User: The target is CRISPR-associated endoribonuclease Cas2.

Target sequence: MAQGRKRYLVAYDIRDSKRLRKVHKTMLGYGWSMQYSVFICDLDVMELIAMKTELAEIIHHAEDSIAMIDIGDPSQRGSGCFQFMGAAIPLPTSGPVIL

Starting nanobody, numbered sequentially: EVQLVESGGGLVQPGGSLRLSCAASGFTFDDYVMSWVRQAPGKGLEWIGRIYVLGVALYNPSLKSLVTISRDNSKNTLYLQMNSLRAEDTATYYCARVRPGGGSEGPGSIGGLDYWGQGTTVTVSS

Modelled complex:
């Protein structure tokens, strides 16, 4: 009965400007942008598979890289593991999941 | 200016199939995650599924064997194929757009949906 969502920090280095824009637009469907190429994504296993499947269609597997870091349960971790310098970025809160 | 217009609803016999369409305008359809939601008479909203920008779809597990979501980005159109329809599938069916960043809501969430169509009614009856 657990919802099974984990919070991921997703960071990428895409070597082509057209692929970079497409990766960024794709990532907006899965998470919040902390920086242009750094996202926070709250995903269950199926959402993670969906994201990986779509990103694999865009990237050049020899030139581009994507790191996906499981930073734990969003309800227990929240914003406590982040420190910011410069402009502060509001982190997403866990909202109710309905229906 | 954002418009979503569902079509293809109607009367269908139990065991039948139906394909709904949702014509999108007033925004860059290719850039948005899209969702289908339904509401049976006198009931609450029930999430059907969502489809991501490159065509991967996630479904409500209770409906997964009955529905298929697809999109044609060249036609700005979202589709819902329904098979083996039952009387309990009688509902108004809505397409909806997931707001930017709304994909972070869980897959069953309607809170990330910013624009909705007016709906198309499907009646399953003998």
């Amino acid at each position: 009965m657990a919802q099974g969502r984990k919070r991921y920090l997703v960071a990428y280095d895409i070597r082509d400007s057209k692929r970079l824009r497409k990766v960024h637009k794709t990532m907006l469907g899965y998470g919040w942008s902390m920086q242009y190429s750094v996202f926070i994504c709250d995903l269950d296993v199926m959402e993670l598979i969906a994201m990986k499947t779509e990103l694999a269609e865009i990237i050049h597997h020899a030139e581009d890289s994507i790191a996906m870091i499981d930073i734990g349960d969003p309800s227990q971790r929240g914003s406590g593991c982040f420190q910011f310098m410069g402009a502060a970025i509001p982190l997403p809160t866990s909202g109710p999941v309905i229906l | 200016e954002v418009q979503l217009v569902e079509s293809g609803g109607g009367l269908v016999q139990p065991g039948g199939s139906l394909r709904l369409s949702c014509a999108a305008s007033g925004f860059t359809f290719d850039d948005y995650v899209m969702s289908w939601v339904r509401q049976a008479p006198g009931k609450g909203l029930e999430w059907i599924g969502r489809i991501y920008v490159l065509g991967v779809a996630l479904y409500n597990p209770s409906l997964k064997s009955l529905v298929t979501i697809s999109r044609d980005n060249s036609k700005n159109t979202l589709y819902l194929q329904m098979n083996s329809l039952r009387a309990e599938d009688t509902a108004t069916y809505y397409c909806a757009r997931v707001r930017p960043g709304g994909g972070s809501e869980g897959p069953g969430s309607i809170g990330g949906l910013d624009y909705w169509g007016q709906g198309t009614t499907v009646t399953v009856s003998s």

All structures and outcomes here are predicted, not measured.

How do the binder swaps D31W, V33H and S104M fare?

Reply: In CDR1, D31 forms a salt bridge with target K25, and V33 rests on target G29. In CDR3, S104 contacts target W32 and makes a backbone hydrogen bond to target R5. The trial ranks far worse, with no reliable binding pose. Losing the charge pair may contribute, but no swap is isolated.

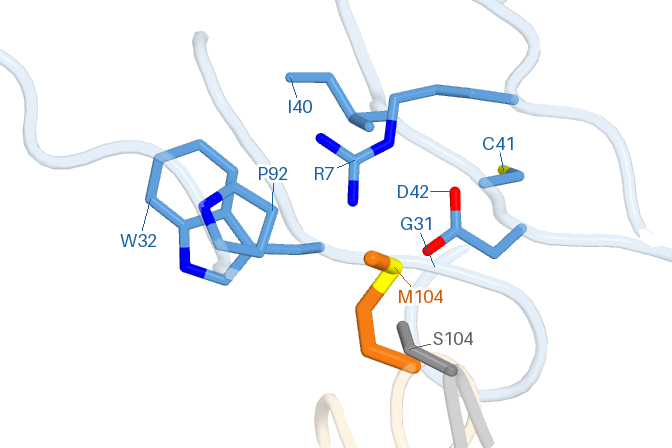
S104M near target G31, W32 and D42, with the old side chain gray, the new one orange and target residues blue. In every panel, a dashed line is a polar contact in that particular model; the text follows the consensus of the predictions, so the two can differ.

User: What about L54F and S104N on the starting design?

Reply: L54 in CDR2 lies against target E54 and I58, its backbone hydrogen bonded to E54, while S104 meets target R5 and W32. The pair is expected to reduce affinity. F54 reaches target K22 and N104 hydrogen bonds to target D42. Binder V53 gains a backbone bond to target E54, but binder G55 and V56 lose theirs, so disturbing CDR2 may outweigh the gains.

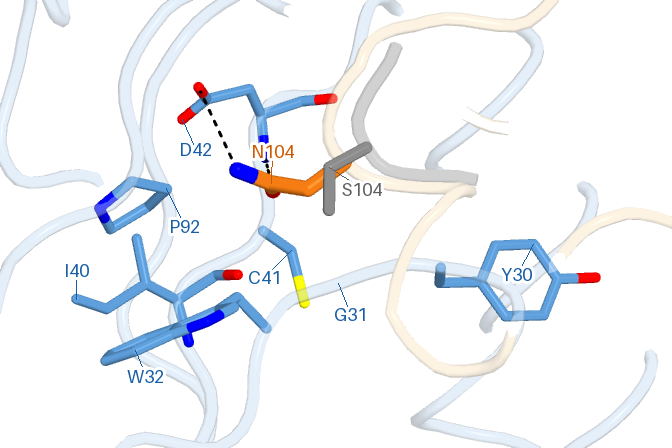
S104N beside target G31, C41 and D42.

User: And L54A with P107Y?

Reply: L54 covers target E54 and I58, and P107 in CDR3 sits against target E47. This ranks far worse than the start, and the binder cannot be confidently placed. Alanine may be too short to reach I58, though either swap could be responsible.

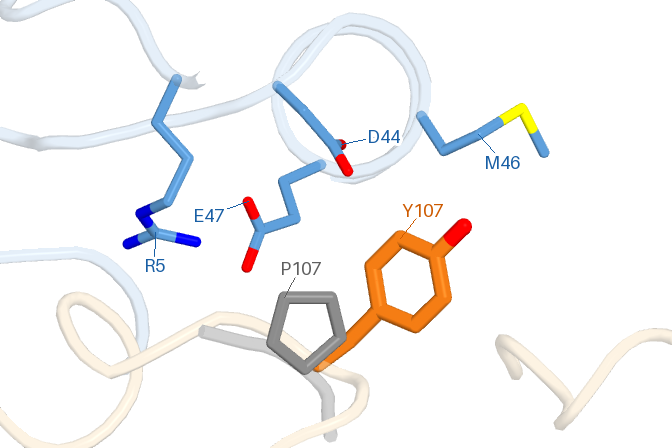
P107Y near target R5, D44 and E47.

User: What happens with V56E, G101Y and G106R?

Reply: V56 in CDR2 contacts target A50, T53 and E54. In CDR3, G101 shares a backbone hydrogen bond with target L28, and G106 grazes target R5. The swaps are expected to reduce affinity sharply, and no dependable pose emerges. Repulsion between the new glutamate and target E54 is one possible cause.

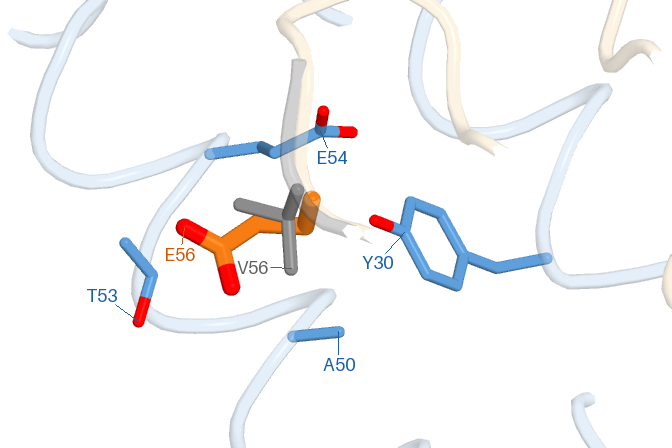
V56E beside target A50, T53 and E54.

User: How about Y52K and S109W?

Reply: Y52 in CDR2 nestles against target Y30, A50 and E54, while S109 in CDR3 only brushes target V97 and I98. The variant ranks far worse and has no convincing pose. Lysine may replace the aromatic packing poorly, or tryptophan may not fit.

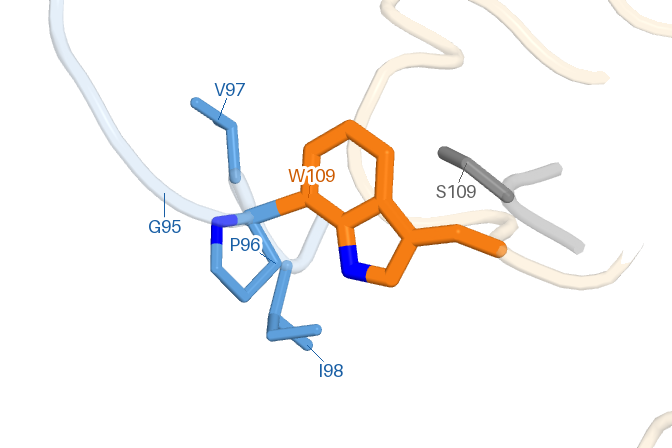
S109W near target P96, V97 and I98.

User: What do V33R, Y52M and G55K do?

Reply: V33 touches target G29, Y52 meets target Y30, A50 and E54, and the G55 backbone hydrogen bonds to that same glutamate. Together they rank far worse, leaving the pose uncertain and the start still ahead. Long, charged side chains may crowd places where small ones approach the target's helices.

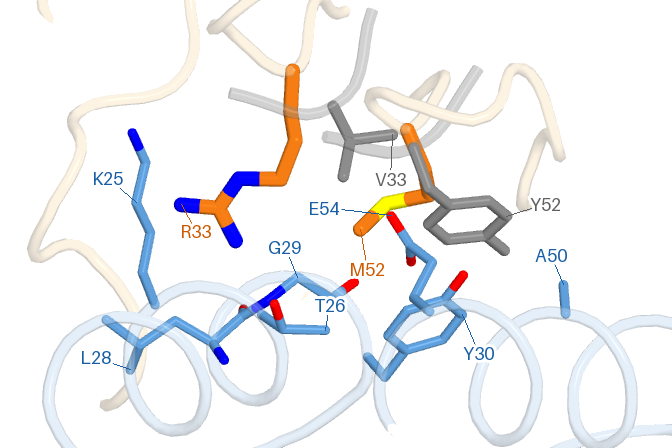
Y52M and V33R near target G29, Y30, A50 and E54.

User: And V53L alone?

Reply: V53 in CDR2 rests on target T26. This swap is expected to enhance affinity and is carried forward. L53 contacts target K25 instead, suggesting that its extra reach finds better packing along the lysine's hydrocarbon stem.

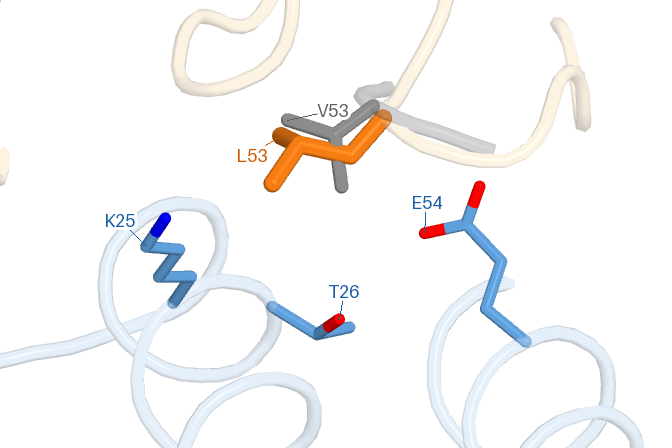
V53L beside target K25 and T26.

User: What does adding V56A do?

Reply: V56 lies against target A50, T53 and E54. The trial ranks about level with the best design so far, so the swap is not kept. A56 gives up T53, retains the other contacts and makes a backbone hydrogen bond to E54, while binder P61 picks up target M1. Valine's extra bulk appears dispensable.

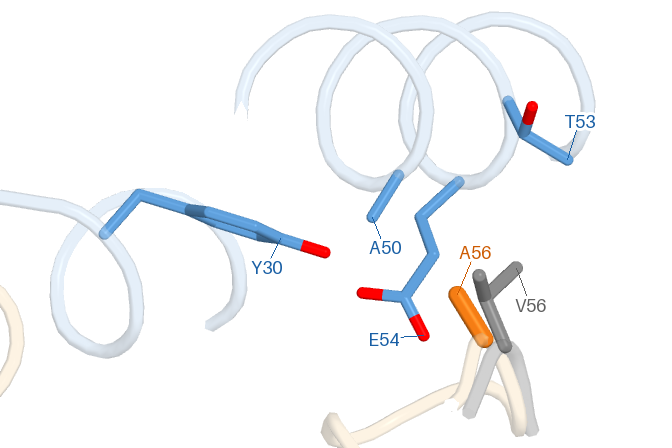
V56A near target A50, T53 and E54.

User: What if V56A comes with S104G and G106W?

Reply: V56 has those same partners, the S104 backbone bonds to target R5, and G106 skims that arginine. This combination ranks better and becomes the best design so far. The pose shifts, binder Y52 gains target G29, A56 bonds through its backbone to target E54, and G104 keeps the R5 bond. Since V56A alone is neutral, the CDR3 swaps probably matter. Yet W106 only grazes R5, so its direct contacts do not explain the gain.

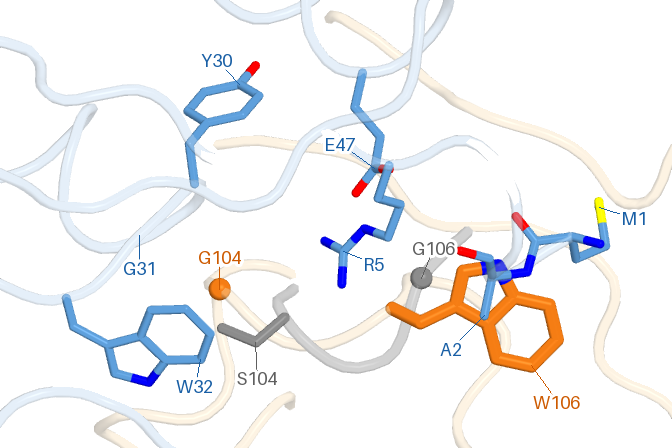
S104G and G106W near target M1, A2, R5 and W32.

User: From there, how do A56T, W106S and G108S fare?

Reply: A56 contacts target A50 and E54, W106 brushes target R5, and G108 in CDR3 has no consistent partner. These swaps are expected to reduce affinity. T56 adds a hydrogen bond to target E54, but binder Y52 loses target G29, and binder L54 loses its contact with target K22. The new bond apparently cannot repay the lost packing.

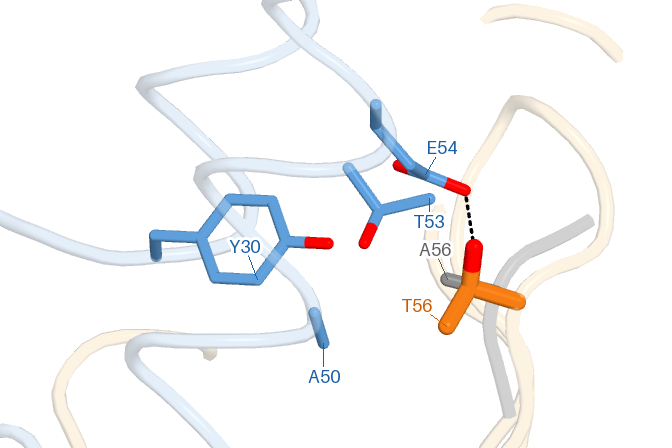
A56T beside target A50, T53 and E54.

User: What about L53V and W106G?

Reply: L53 leans on target K25, and W106 lightly touches target R5. Restoring their starting residues ranks far worse. V53 returns to target T26, and the contacts of binder Y52 with target E54 and binder G101 with target L28 reappear. This suggests that L53, W106 or both matter more than those recovered contacts.

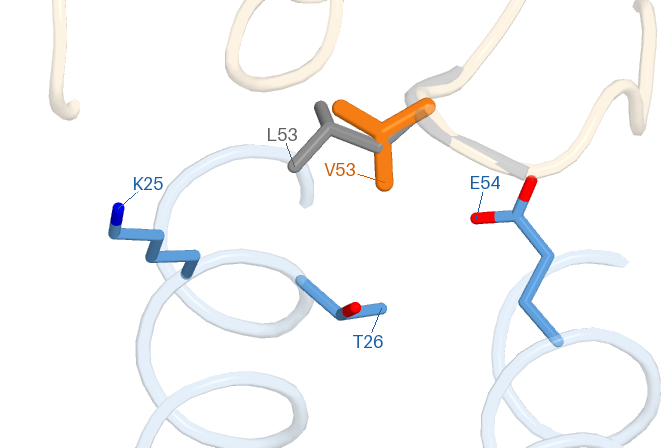
L53V near target K25 and T26.

User: And L54R with W106V?

Reply: L54 sits among target K22, E54 and I58, with a backbone bond to E54, and W106 is at the edge of target R5. The pair is expected to reduce affinity greatly, with no trustworthy pose. Despite the nearby glutamate, arginine may be a poor match for positive K22 and nonpolar I58. Removing the tryptophan could also hurt.

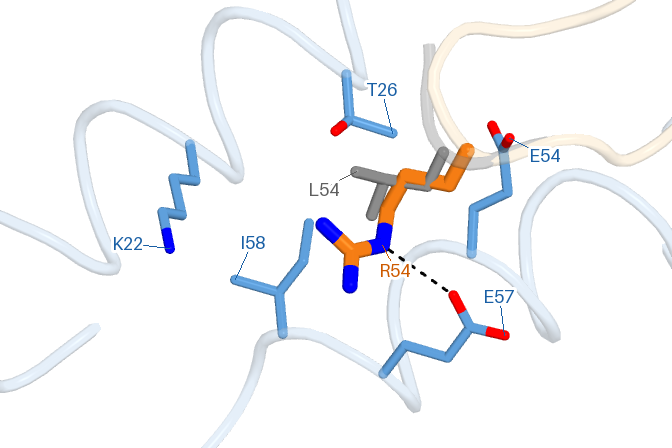
L54R among target K22, E54, E57 and I58.

User: How do V33S, Y52M and G103T compare?

Reply: V33 contacts target G29, Y52 covers target G29 and Y30, and G103 in CDR3 skims target L28 through G31. The trial ranks far worse than the best design so far and adopts a different pose. M52 retains the tyrosine's partners, but binder S33 hardly reaches G29, and T103 now brushes the target's own S33. Losing the aromatic ring or the glycine's flexibility may unsettle the fit.

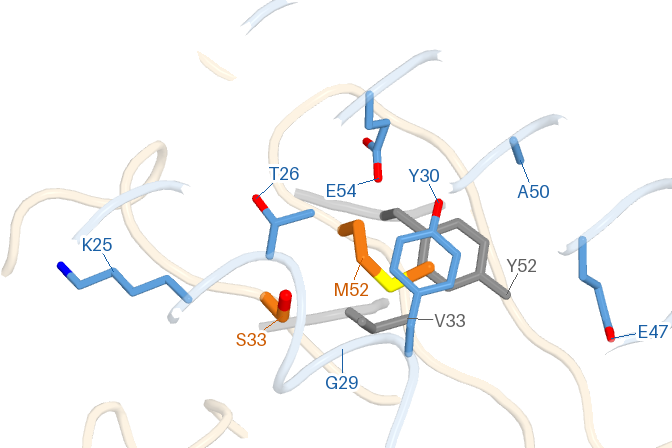
Y52M and V33S near target G29 and Y30.

User: What comes of L54I, A56Q and G104S?

Reply: L54 contacts target K22, E54 and I58, and A56 meets target A50 and E54, both bonding to that glutamate through their backbones. The G104 backbone bonds to target R5. The trio ranks far worse, and its placement is unreliable. Isoleucine's different branching or glutamine's length may disturb CDR2, or serine may restrict CDR3, but the trial cannot separate these causes.

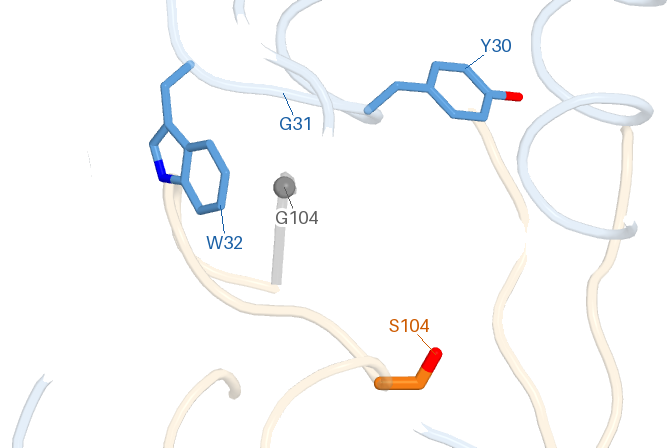
G104S near target Y30, G31 and W32, with the variant laid onto the earlier design's pose.

User: What does Y52W do by itself?

Reply: Y52 lies over target G29 and Y30. Predicted affinity is essentially unchanged, so tyrosine stays. W52 keeps both contacts, reaches target A50 and hydrogen bonds to the G29 backbone. The site seems to accept either aromatic ring, though the added contacts bring no clear benefit.

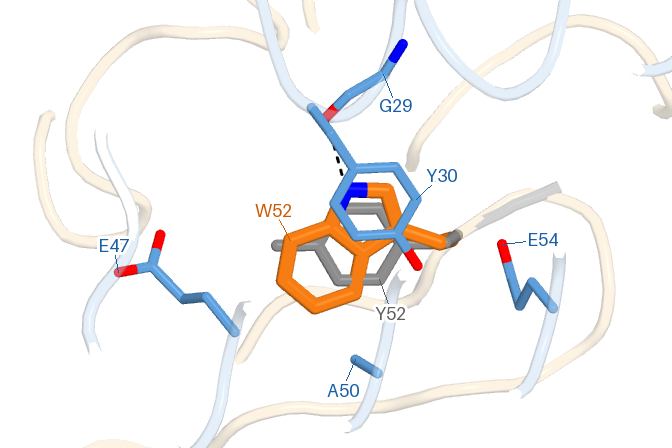
Y52W beside target G29, Y30 and A50.

User: How about L53W and P107Y?

Reply: L53 rests on target K25, and P107 on target E47. The swaps are expected to reduce affinity steeply, and no clear pose results. Tryptophan may be too bulky beside the helix bearing K25, though it is not tested alone.

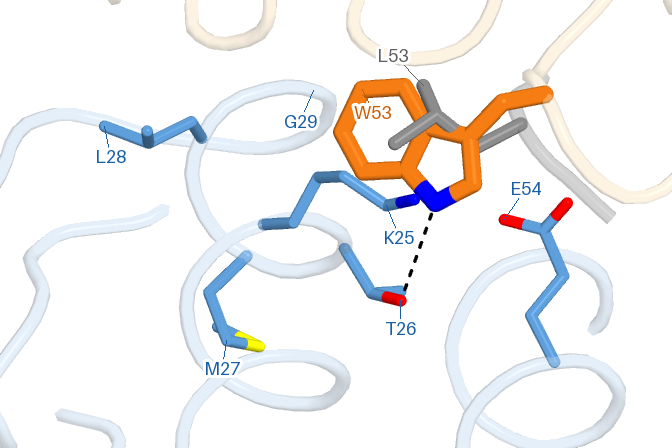
L53W near target K25, T26 and G29.

User: And V33P with P107Y?

Reply: V33 lies against target G29, and P107 against target E47. This pair ranks better, and both swaps are kept. P33 only grazes G29, Y107 maintains the E47 contact, and binder L58 in CDR2 gains target A50. A subtle reseating of the loops may help, but neither swap can take sole credit. Since tyrosine is tolerated here, the earlier losses with P107Y may stem from its companion swaps or the surrounding sequence.

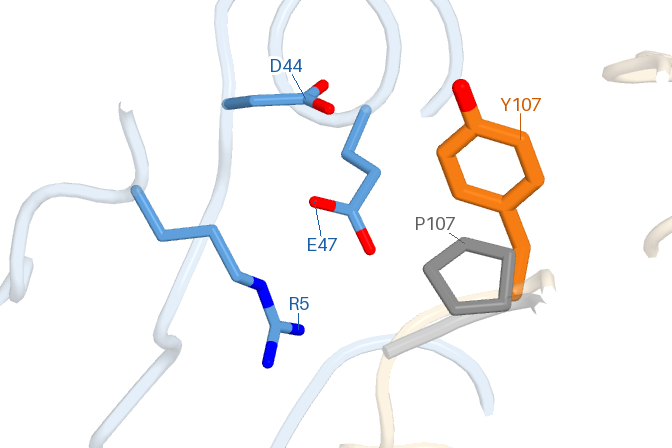
P107Y near target R5, D44 and E47.

User: Which design is best overall?

Reply: The one carrying V33P, V53L, V56A, S104G, G106W and P107Y. It ranks far better than the start, and its interface is predicted with confidence.

Final sequence: EVQLVESGGGLVQPGGSLRLSCAASGFTFDDYPMSWVRQAPGKGLEWIGRIYLLGAALYNPSLKSLVTISRDNSKNTLYLQMNSLRAEDTATYYCARVRPGGGGEWYGSIGGLDYWGQGTTVTVSS

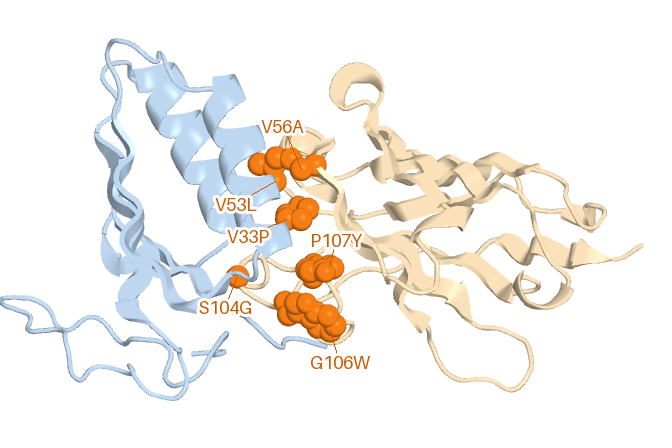
The whole final complex, with the target pale blue, the binder pale orange and the side chains that differ from the start as orange spheres.

User: What does this target want from a binder?

Reply: The predictions favor a CDR2 fitted closely to the target's helices. That means an aromatic ring at binder position 52 over target G29 and Y30, leucine at 53 against target K25, and leucine at 54 among target K22, E54 and I58. Small residues suit 55 and 56, whose backbones join that of L54 in bonding to target E54. On the flanks, binder D31 forms a salt bridge with target K25, and binder L58 covers target M46, E47 and A50.

In CDR3, they favor G104 with its backbone bond to target R5, W106, which in the final design rests on target M1, A2 and R5, and Y107 against target E47. These choices, like P33 in CDR1, are supported only in combination.

The predictions disfavor variants with charged residues at binder positions 52 or 54 through 56, long side chains at 33, tryptophan at 53, or any tested replacement of L54, though each came with other swaps. Extra hydrogen bonds do not by themselves raise predicted affinity, so avoid gaining them at the expense of the CDR2 fit.